# Side-chain changes in a minibinder against a snail kelch-like protein

A surface that mixes aromatic and charged side chains poses a double problem: a binder must cover the nonpolar groups closely without stranding the charges beside them. The largely helical site considered here is such a surface, and belongs to kelch-like protein 3 isoform X1 of *Pomacea canaliculata*. All structures and binding effects described are computed predictions, and none is a measurement.

Target sequence, possibly a single domain of the protein: MQQTRNKLVTKEEEGGMHIINKNAGNNVLANLQDFRTKGILYDVVLKIEDQMIFAHRSILAISSEYFRAMFVDHFKEHHTLEVTLESVSAESAASLVDYMYTGQLNVTKEGVQYLIVVADQWQMTDVKDLCAKFMEQQLEPANCLGVWEFAERYHCDMLQIQSEQLLKQRFPAIVLTPEFSYFIF

Starting binder: GPGYLPQAELDRRLGRDRRTPEDREDPAEFRRTNIVLSRDLAADYERRGELSDEAIARLRDAVRRAHLR

A model of the two together, with the target as the first chain:
């Protein structure tokens, strides 16, 4: 098992010594990530399509209001080991669970829509907003109409505003795109 | 390429196709209506230098209806 290093600091106090481990939280998350990926010491399984994602209810609930409601606020089967999730990409769900443990998420043009769908369903608003900002940076006449539709559907407010502005201002360029023909004809 | 998936295709890949036979729009009528719309939008742009809010509302309706063709 590979662990992050402790970052220990000491401070002198009246009659004693104060010890601080600045990496304690990160060390715990790294070990929990290692446990769940090895299929040990987990307490919930997310079933998505034909894949299983091992995780910890507490980590999911801390990171996601959707899971908080499920496991803490409105649980009916709080002893249920398996949770089946529908209408989300297994790959994107796995990436967001990894992010909950590691704080790292790779966003690509090919994957960002799937990430937003999951982040929206799981009410991970900060992640959703950052992914939407990635799409804002990729916004151009060739993808404007599709992004505009997507932003409205998933309530990406700034992305919706930016794509609508481009649509208003660059309509002659947009009408010539294959995307426009797909939507309108 | 530069394109993202249209919402209808994303829905299909996620198993979320919500159309019913009764909800489907006649493709030929959809196309005819949108030819008129496209002409009206182009005229609006020429007059104003950008699409108006009313033009945007019409285009939004057409995009939403594209799921039904």
């Amino acid at each position: 098992m590979q662990q992050t290093r402790n970052k220990l600091v000491t401070k002198e106090e009246e009659g004693g010594m104060h010890i601080i481990n600045k990496n304690a939280g990160n060390n715990v998350l790294a070990n929990l990530q290692d446990f769940r990926t090895k299929g040990i010491l987990y307490d919930v399984v997310l079933k998505i399509e034909d894949q299983m994602i091992f995780a910890h209810r507490s980590i999911l609930a801390i990171s996601s209001e959707y899971f908080r409601a499920m496991f803490v606020d409105h649980f009916k089967e709080h002893h249920t080991l398996e949770v089946t999730l529908e209408s989300v990409s297994a790959e994107s769900a796995a990436s967001l669970v990894d992010y909950m443990y590691t704080g790292q998420l790779n966003v690509t043009k090919e994957g960002v829509q799937y990430l937003i769908v999951v982040a929206d369903q799981w009410q991970m608003t900060d992640v959703k907003d950052l992914c939407a900002k990635f799409m804002e940076q990729q916004l151009e006449p060739a993808n404007c109409l599709g992004v505009w539709e997507f932003a409205e559907r998933y309530h990406c407010d700034m992305l919706q505003i930016q794509s609508e502005q481009l649509l208003k201002q660059r309509f002659p360029a947009i009408v010539l795109t294959p995307e426009f023909s797909y939507f309108i004809f | 390429g530069p394109g993202y998936l249209p919402q209808a295709e994303l829905d299909r890949r996620l198993g979320r196709d919500r159309r019913t036979p009764e909800d489907r729009e006649d493709p030929a009528e959809f196309r005819r209506t949108n030819i008129v719309l496209s002409r009206d939008l182009a005229a609006d742009y020429e007059r104003r230098g950008e699409l108006s809010d009313e033009a945007i509302a019409r285009l939004r309706d057409a995009v939403r209806r594209a799921h039904l063709r």

The binder has 69 residues and three helices. Residues numbered up to 69 below are the binder's, and all higher numbers are the target's. Each trial alters the template, meaning the best design so far, and is compared with it.

## Trial 1: Gly3→Glu + Tyr45→Phe

Gly3, in the binder's N-terminal loop, grazes the target's Asn143. Tyr45, in helix 2, lies against Phe171 and Pro172 and hydrogen-bonds to the Gln169 backbone. Per the model, the pair probably leaves recognition of the target intact, and the template stays. Glu3 remains peripheral, while Phe45 loses the hydrogen bond but touches all three neighbours, suggesting that the hydroxyl is dispensable.

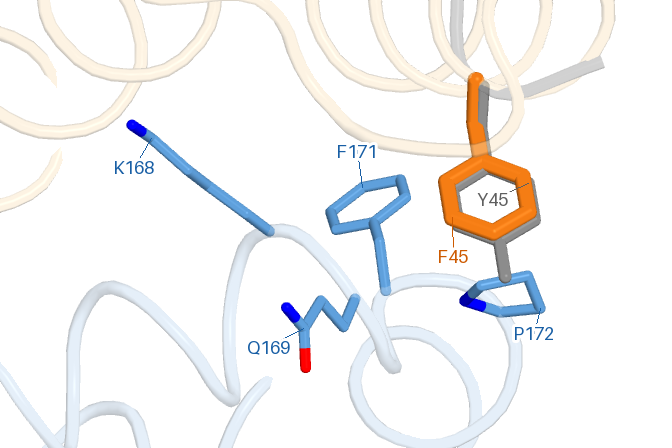
Tyr45→Phe beside Gln169, Phe171 and Pro172, with the old side chain gray, the new one orange and target residues blue. These views use one predicted model apiece and draw its polar contacts as dashes; some don't hold up in repeat predictions, and the text doesn't count them.

## Trial 2: Arg12→Met + Arg31→Ile + Leu41→Met + Ala66→Ile

Arg12, in helix 1, brushes Tyr182. In helix 2, Arg31 rests on Phe185 and Leu41 on Phe171, while Ala66 of helix 3 meets Phe183. In the model, these changes likely disfavor complex formation, and they are dropped. Met41 adds Phe180 and Ile66 adds Tyr182, but Met12 has no stable partner, Ile31 hardly reaches Phe185, and Phe30 leaves Ile184. Poorer coverage of the target's C-terminus may outweigh the gains.

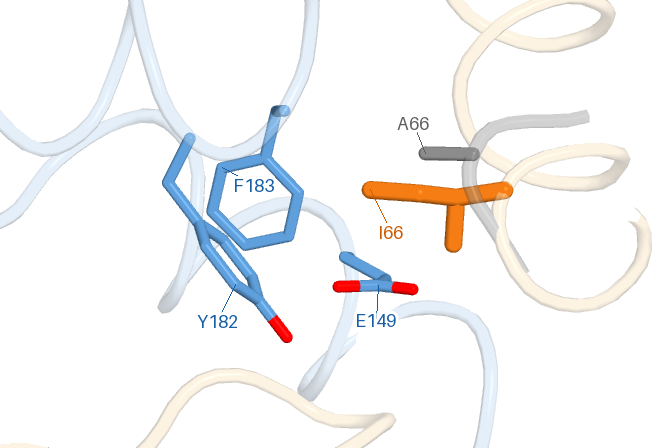
Ala66→Ile with the target's Glu149, Tyr182 and Phe183.

## Trial 3: Gly3→Glu + Glu54→Ala

Gly3 lies at the fringe near Asn143, and Glu54, in helix 3, has no lasting target contact. The predicted hold on the target is neither tighter nor looser, so the template stands. Ala54 is equally uninvolved, and Glu3 approaches the like-charged Glu110 without evident cost.

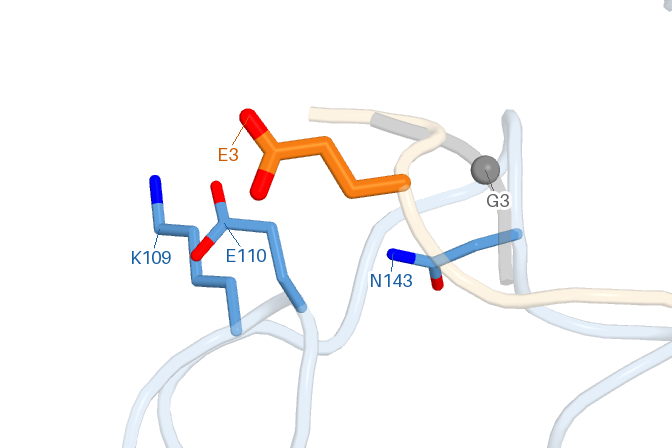
Gly3→Glu near the target's Lys109, Glu110 and Asn143.

## Trial 4: Pro2→Val + Arg13→Tyr + Asn34→Pro + Glu50→Pro

Loop residues Pro2 and Glu50 touch Ala142 and Lys168, respectively. Arg13, in helix 1, skims Tyr114, and Asn34, in helix 2, hydrogen-bonds to the Ile184 backbone. The combination is expected to weaken binding greatly and is discarded. Tyr13 settles against Tyr114 and Pro50 against Gln169, but Val2 disengages, Pro34 loses the hydrogen bond, and the Asp11–Arg153 salt bridge breaks. Proline lacks an amide hydrogen and may distort helix 2, although its effect is not isolated.

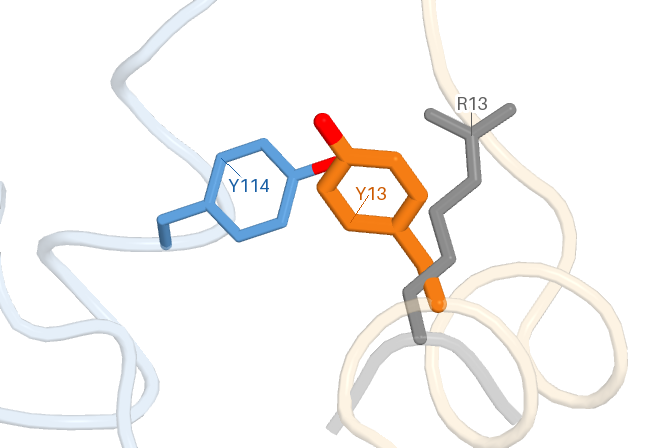
Arg13→Tyr beside the target's Tyr114.

## Trial 5: Ile35→Met + Leu41→Ile + Tyr45→Phe + Val63→His

Along helix 2, Ile35 contacts Phe185, and Leu41 and Tyr45 share Phe171. Val63, in helix 3, sits against Glu149 and Phe183. Per the model, the set probably impairs recognition, and it is not kept. The helix 2 contacts persist, and His63 hydrogen-bonds to Glu149 and the Phe183 backbone. However, Gln7 loses its backbone bond to Glu149, Pro6 leaves Phe183 and Leu59 leaves Leu145, so the larger, polar histidine may crowd its neighbours.

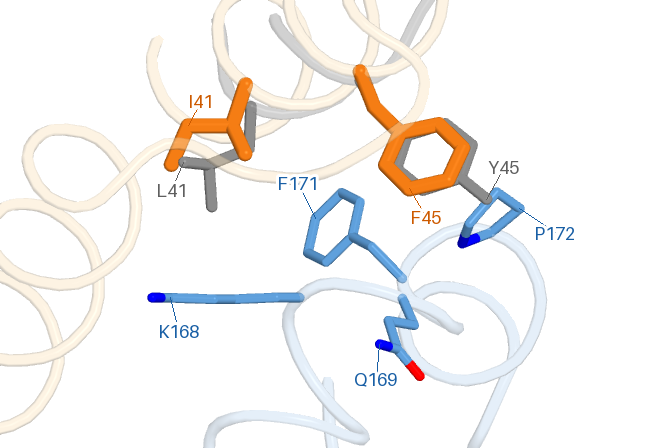
Tyr45→Phe and Leu41→Ile with the target's Lys168, Gln169, Phe171 and Pro172.

## Trial 6: Glu50→Pro + Leu51→Thr + Arg64→Lys + Arg69→Tyr

In the loop before helix 3, Glu50 touches Lys168, while Leu51 covers Lys168 and Phe171 and forms a backbone-to-backbone hydrogen bond with the lysine. Arg64 pairs with Glu152, and the terminal Arg69 bonds to the Tyr182 backbone. These changes likely disfavor the modelled complex strongly, and the template remains. Lys64 preserves the salt bridge, but Pro50 and Tyr69 contribute little. Thr51 keeps only the backbone bond, and Tyr45 also leaves Phe171. Uncovering that ring is a plausible cost.

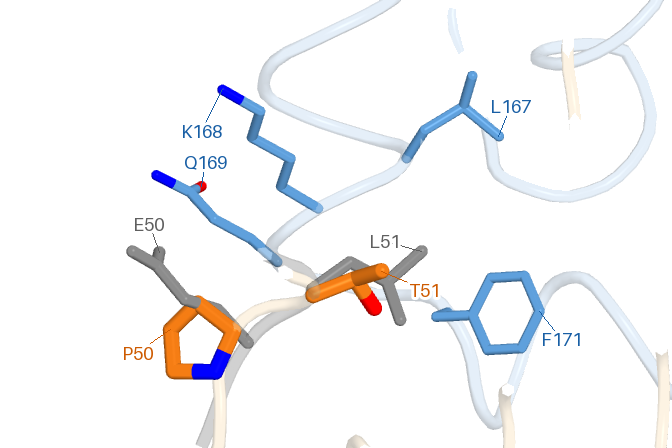
Leu51→Thr and Glu50→Pro near the target's Leu167, Lys168, Gln169 and Phe171.

## Trial 7: Glu50→Met + Arg60→Met

Glu50 leans on Lys168. Arg60, in helix 3, lies along Trp148 and forms salt bridges with Glu152 and Glu164. The computed hold on the target is about the same, and neither change is adopted. Met50 retains Lys168, while Met60 gives up both bridges and contacts Trp148 and Leu167. Nonpolar contact may compensate for the lost charge pairing.

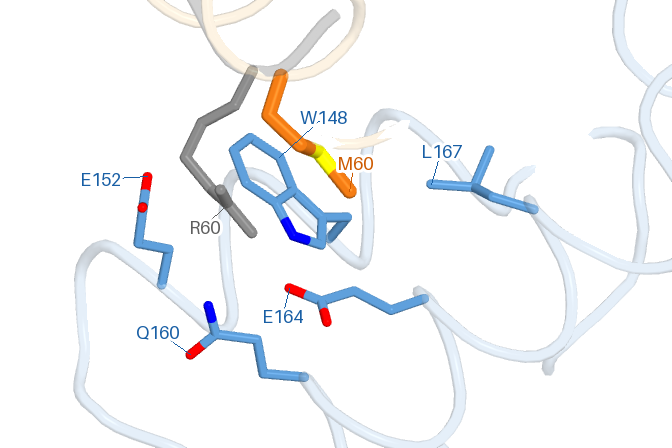
Arg60→Met among the target's Trp148, Glu152, Glu164 and Leu167.

## Trial 8: Leu59→Ile + His67→Phe

Both positions are in helix 3, where Leu59 nestles among Leu145, Trp148 and Leu167, and His67 hydrogen-bonds to Glu149. The pair is expected to weaken binding and is set aside. Ile59 no longer reaches Leu145, and Phe67 only grazes Glu149. Isoleucine, which branches closer to the backbone, may fit this hydrophobic patch less well, though either change could be responsible.

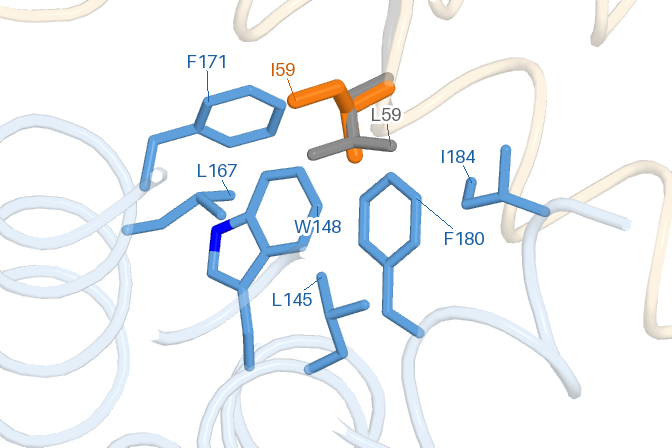
Leu59→Ile with target residues including Leu145, Trp148 and Leu167.

## Trial 9: Leu51→Arg + Ala62→Met

Leu51 engages Lys168 and Phe171, while Ala62, in helix 3, is marginally in contact with Ile184. Per the model, recognition is probably severely impaired, and the template is retained. Met62 reaches Phe185, but Arg51 has no stable target contact, and Asn34 switches its hydrogen bond from the Ile184 backbone to that of Ser181. A positive charge next to Lys168 seems a poor substitute for leucine, which, as in trial 6, appears valuable for its nonpolar bulk.

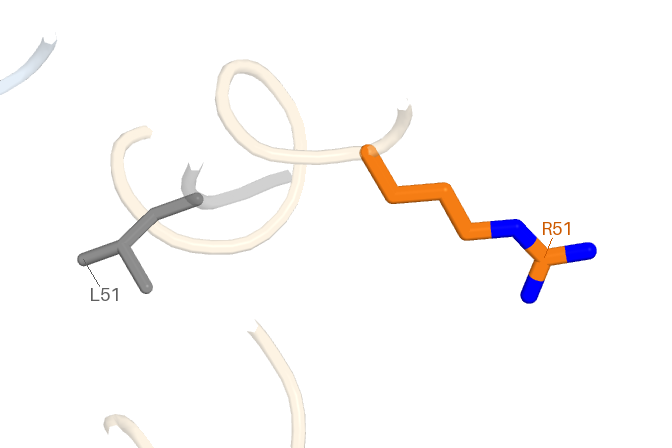
Leu51→Arg, with the old binder overlaid on the new pose and no target residue near enough to draw.

## Trial 10: Tyr45→Phe + Ile56→Tyr

Tyr45 lies on Phe171 and Pro172. Ile56, in helix 3, fits among Trp148, Glu164, Leu167 and Lys168. The pair likely disfavors complex formation by a large predicted margin and is rejected. Phe45 behaves as in trial 1, which points to Tyr56. It hydrogen-bonds to Trp148 but loses Leu167, and Leu59 comes away from Leu145 and Trp148. The ring is probably too bulky here.

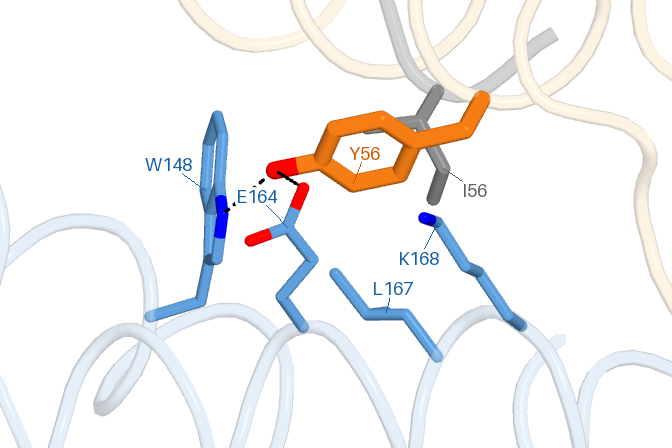
Ile56→Tyr among the target's Trp148, Glu164, Leu167 and Lys168.

## Trial 11: Leu5→Glu + Leu41→Lys

Leu5, in the N-terminal loop, rests on Tyr114 and bonds through its backbone to Gln113. Leu41 covers Phe171. The modelled hold becomes much looser, so the template stays. Glu5 keeps the backbone bond but exchanges nonpolar contact with Tyr114 for a hydrogen bond, and Lys41 still meets Phe171. Both put charges against aromatic surfaces, where shedding water is probably costly.

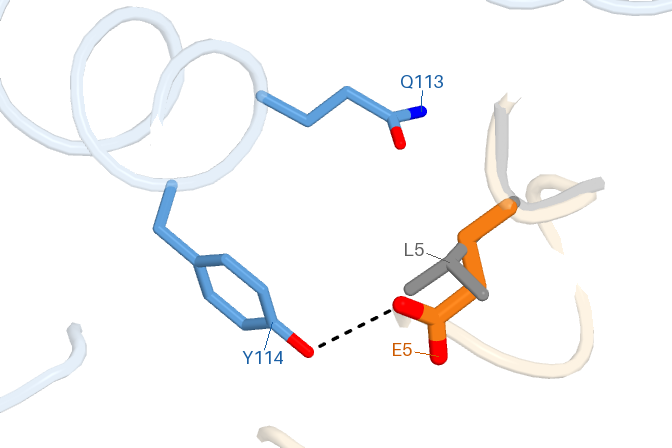
Leu5→Glu beside the target's Gln113 and Tyr114.

## Trial 12: Pro2→Leu + His67→Tyr

Near opposite ends of the binder, Pro2 touches Ala142 and His67 hydrogen-bonds to Glu149. The pair is expected to improve binding, and this design becomes the template. Leu2 lies against different partners, Glu179 and Tyr182, while Tyr67 only brushes Glu149 and Arg153. The leucine's new contacts offer a plausible explanation, but the two effects are not separated.

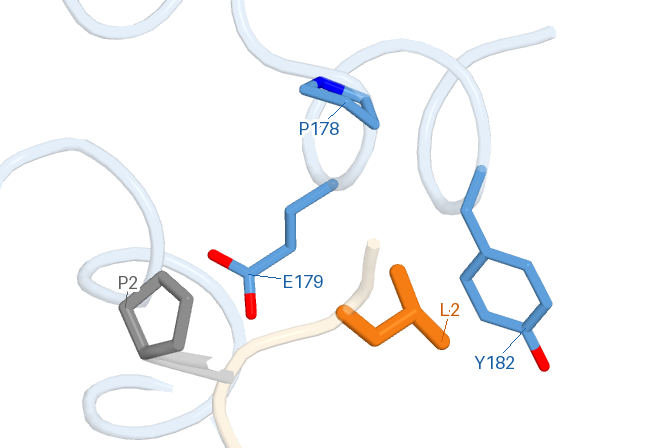
Pro2→Leu near the target's Pro178, Glu179 and Tyr182, with the old binder overlaid on the new pose.

## Trial 13: Leu10→Ile + Gly15→Ala + Arg60→Tyr + Tyr67→Leu

Leu10, in helix 1, contacts Tyr114 and Phe150, and Gly15, in the following loop, skims Ser87. Arg60 engages Trp148, Glu152 and Glu164, while Tyr67 grazes Glu149 and Arg153. Per the model, the set probably impairs recognition greatly, and it is abandoned. The binder shifts, Ile10 and Ala15 lose contact, and Leu5 loses its bond to Gln113. Leu67 gains Phe183, and Tyr60 stays against Trp148 and Glu152 without salt bridges. Since trial 7 tolerates losing those bridges, disruption around helix 1 is the likelier cause.

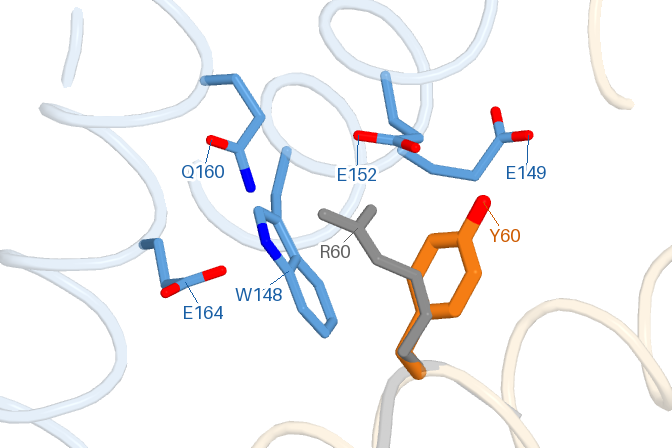
Arg60→Tyr with target residues including Trp148, Glu152 and Glu164.

## Trial 14: Gln7→Leu + Pro21→Ala + Ala42→Gly + Tyr67→His

Gln7, in helix 1, contacts Glu149 and Arg153 and hydrogen-bonds to Tyr154. Loop residue Pro21 has no lasting partner, Ala42 of helix 2 brushes Phe171, and Tyr67 remains peripheral. In the model, the changes likely disfavor complex formation, and none is kept. Leu7 retains a backbone bond to Glu149 but loses Tyr154, His67 does not recover its original hydrogen bond, and Ala21 and Gly42 add nothing. Glycine may destabilize helix 2, but the contacts identify no single cause.

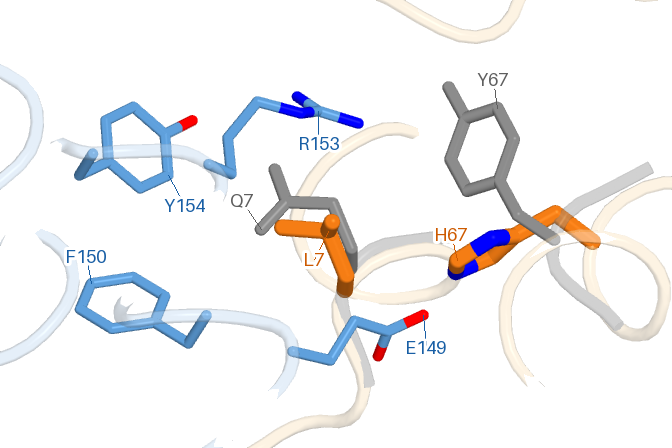
Gln7→Leu and Tyr67→His with the target's Glu149, Phe150, Arg153 and Tyr154.

## Trial 15: Gly3→Gln + Arg16→Leu + Tyr45→Ile + Val63→Lys

Gly3 hovers near Lys109, Ala142 and Asn143, and loop residue Arg16 bonds to the Ser87 backbone. Tyr45 covers Phe171 and Pro172, while Val63 meets Trp148, Glu149 and Phe183. The predicted hold is far looser, and the template stands. Gln3 hydrogen-bonds to Asn143 and Lys63 pairs with Glu152, whereas Leu16 and Ile45 lose their hydrogen bonds. Leu59 leaves Leu145, as it does with His63, again suggesting that a large polar residue at 63 disturbs nearby packing.

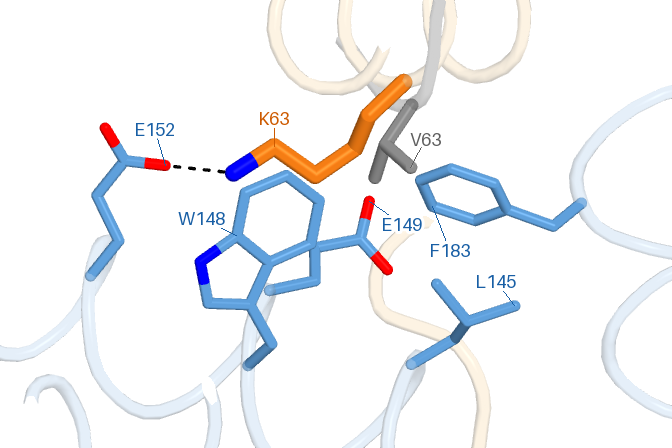
Val63→Lys among the target's Leu145, Trp148, Glu149, Glu152 and Phe183.

## Trial 16: Gly3→Glu + Gln7→Val + Tyr45→Phe + Leu68→Asn

Gly3 makes only glancing contacts, Gln7 engages Glu149, Arg153 and Tyr154, and Tyr45 lies by Gln169, Phe171 and Pro172. Leu68, ending helix 3, has no stable partner. The set is expected to improve binding, and all four changes enter the template. Glu3 now forms a salt bridge with Lys109 and a hydrogen bond with Asn143, despite nearby Glu140. Val7 gains Phe150, which Leu7 does not, and Asp11 takes up hydrogen bonding to Tyr154. Phe45 keeps its neighbours, and Asn68 stays free. The changes at 3 and 45 are neutral together in trial 1, so valine's compact fit may matter, although the template also differs.

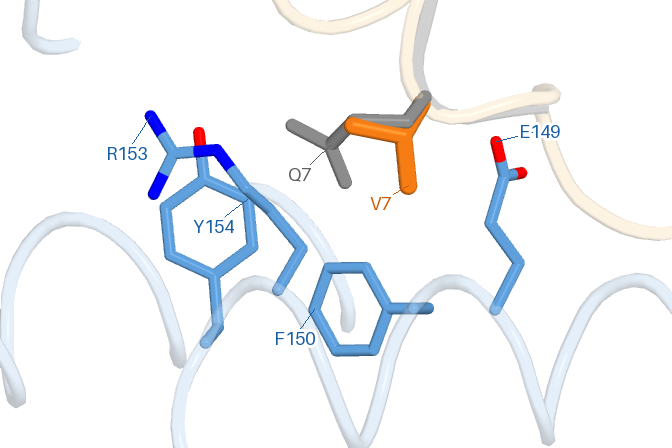
Gln7→Val with the target's Glu149, Phe150, Arg153 and Tyr154.

## Trial 17: Leu10→Tyr + Leu14→Ile + Ile56→Met + Arg60→Gln

In helix 1, Leu10 touches Gln113, Tyr114 and Phe150, while Leu14 spans Ser87, Val88, Ser89, Tyr114 and Val117. Ile56 and Arg60 flank Trp148. Per the model, these changes probably impair recognition, so they are dropped. Tyr10 gains Val117 and Tyr154 but loses Phe150, and Ile14 retains only Tyr114. Met56 keeps the isoleucine's partners, while Gln60 holds only Trp148. The poorer fit of helix 1 may contribute, as may the loss of salt bridges without new nonpolar contact.

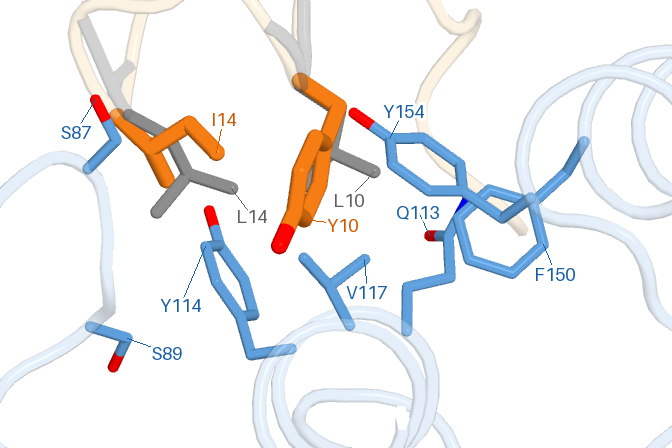
Leu10→Tyr and Leu14→Ile with target residues including Ser87, Tyr114, Val117 and Phe150.

## Trial 18: Asp53→Asn + Tyr67→Met

Asp53, early in helix 3, forms a salt bridge with Lys168, and Tyr67 lightly touches Glu149. The pair likely disfavors the modelled complex and is not adopted. Asn53 offers Lys168 only a hydrogen bond, and Met67 lies against Glu149, while Leu59 leaves Leu145 and Arg60 loses its bond to the Trp148 backbone. Losing the charge pair is a reasonable, though unisolated, explanation.

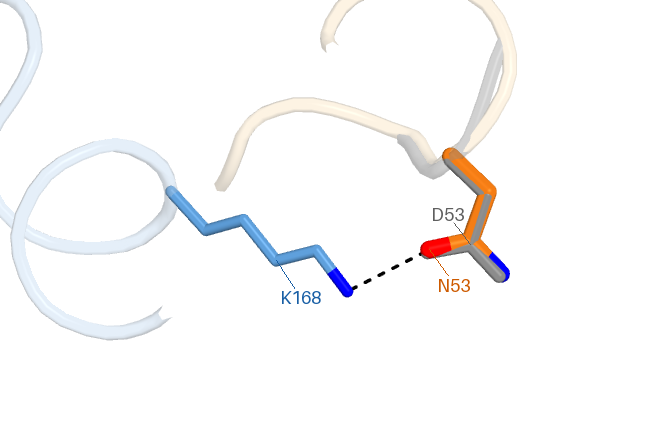
Asp53→Asn beside the target's Lys168.

## The resulting design

The best design overall comes from trial 16 and carries Pro2→Leu + Gly3→Glu + Gln7→Val + Tyr45→Phe + His67→Tyr + Leu68→Asn. It is predicted to bind far better than the starting binder, and its interface is modelled with confidence.

Final binder: GLEYLPVAELDRRLGRDRRTPEDREDPAEFRRTNIVLSRDLAADFERRGELSDEAIARLRDAVRRAYNR

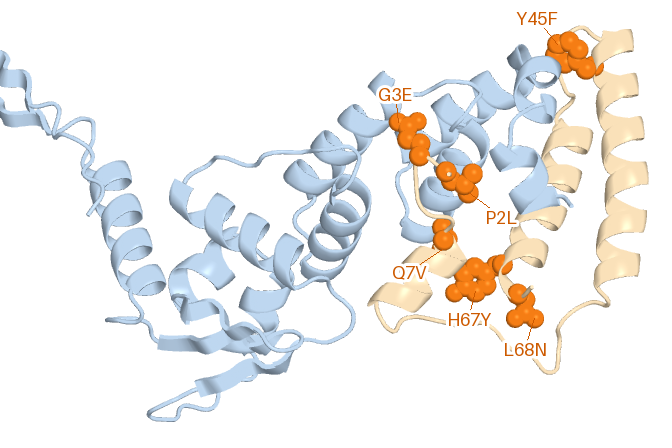
The final complex, with the target pale blue, the binder pale orange and side chains that differ from the start as orange spheres.

## What the target asks of a binder

The predictions favor closely fitted nonpolar side chains, though grouped changes leave most individual contributions uncertain. Leucines at binder positions 5, 10 and 14 cover the target's Tyr114 region, with compact Val7 against Phe150 and Leu2 against Tyr182. Ile56, Leu59 and Val63 fill the surface around Leu145, Trp148, Leu167 and Phe183. Leu41, Leu51 and an aromatic ring at 45 surround Phe171, while Phe30, Arg31, Asn34 and Ile35 hold Ile184 and Phe185.

Around these patches, the favored design pairs Glu3 with Lys109, Asp11 with Arg153, Asp53 with Lys168 and Arg64 with Glu152. Arg60's salt bridges appear exchangeable for methionine's nonpolar contact. Tyrosine at 67 accompanies the best designs, for reasons its slight contacts do not explain.

The predictions argue against charges at 5, 41 or 51, a bulky ring at 56, large polar residues at 63, proline within helix 2, and isoleucine in place of leucine at 10, 14 or 59. A new hydrogen bond or salt bridge does not appear to repay the disruption of well-fitted nonpolar contacts.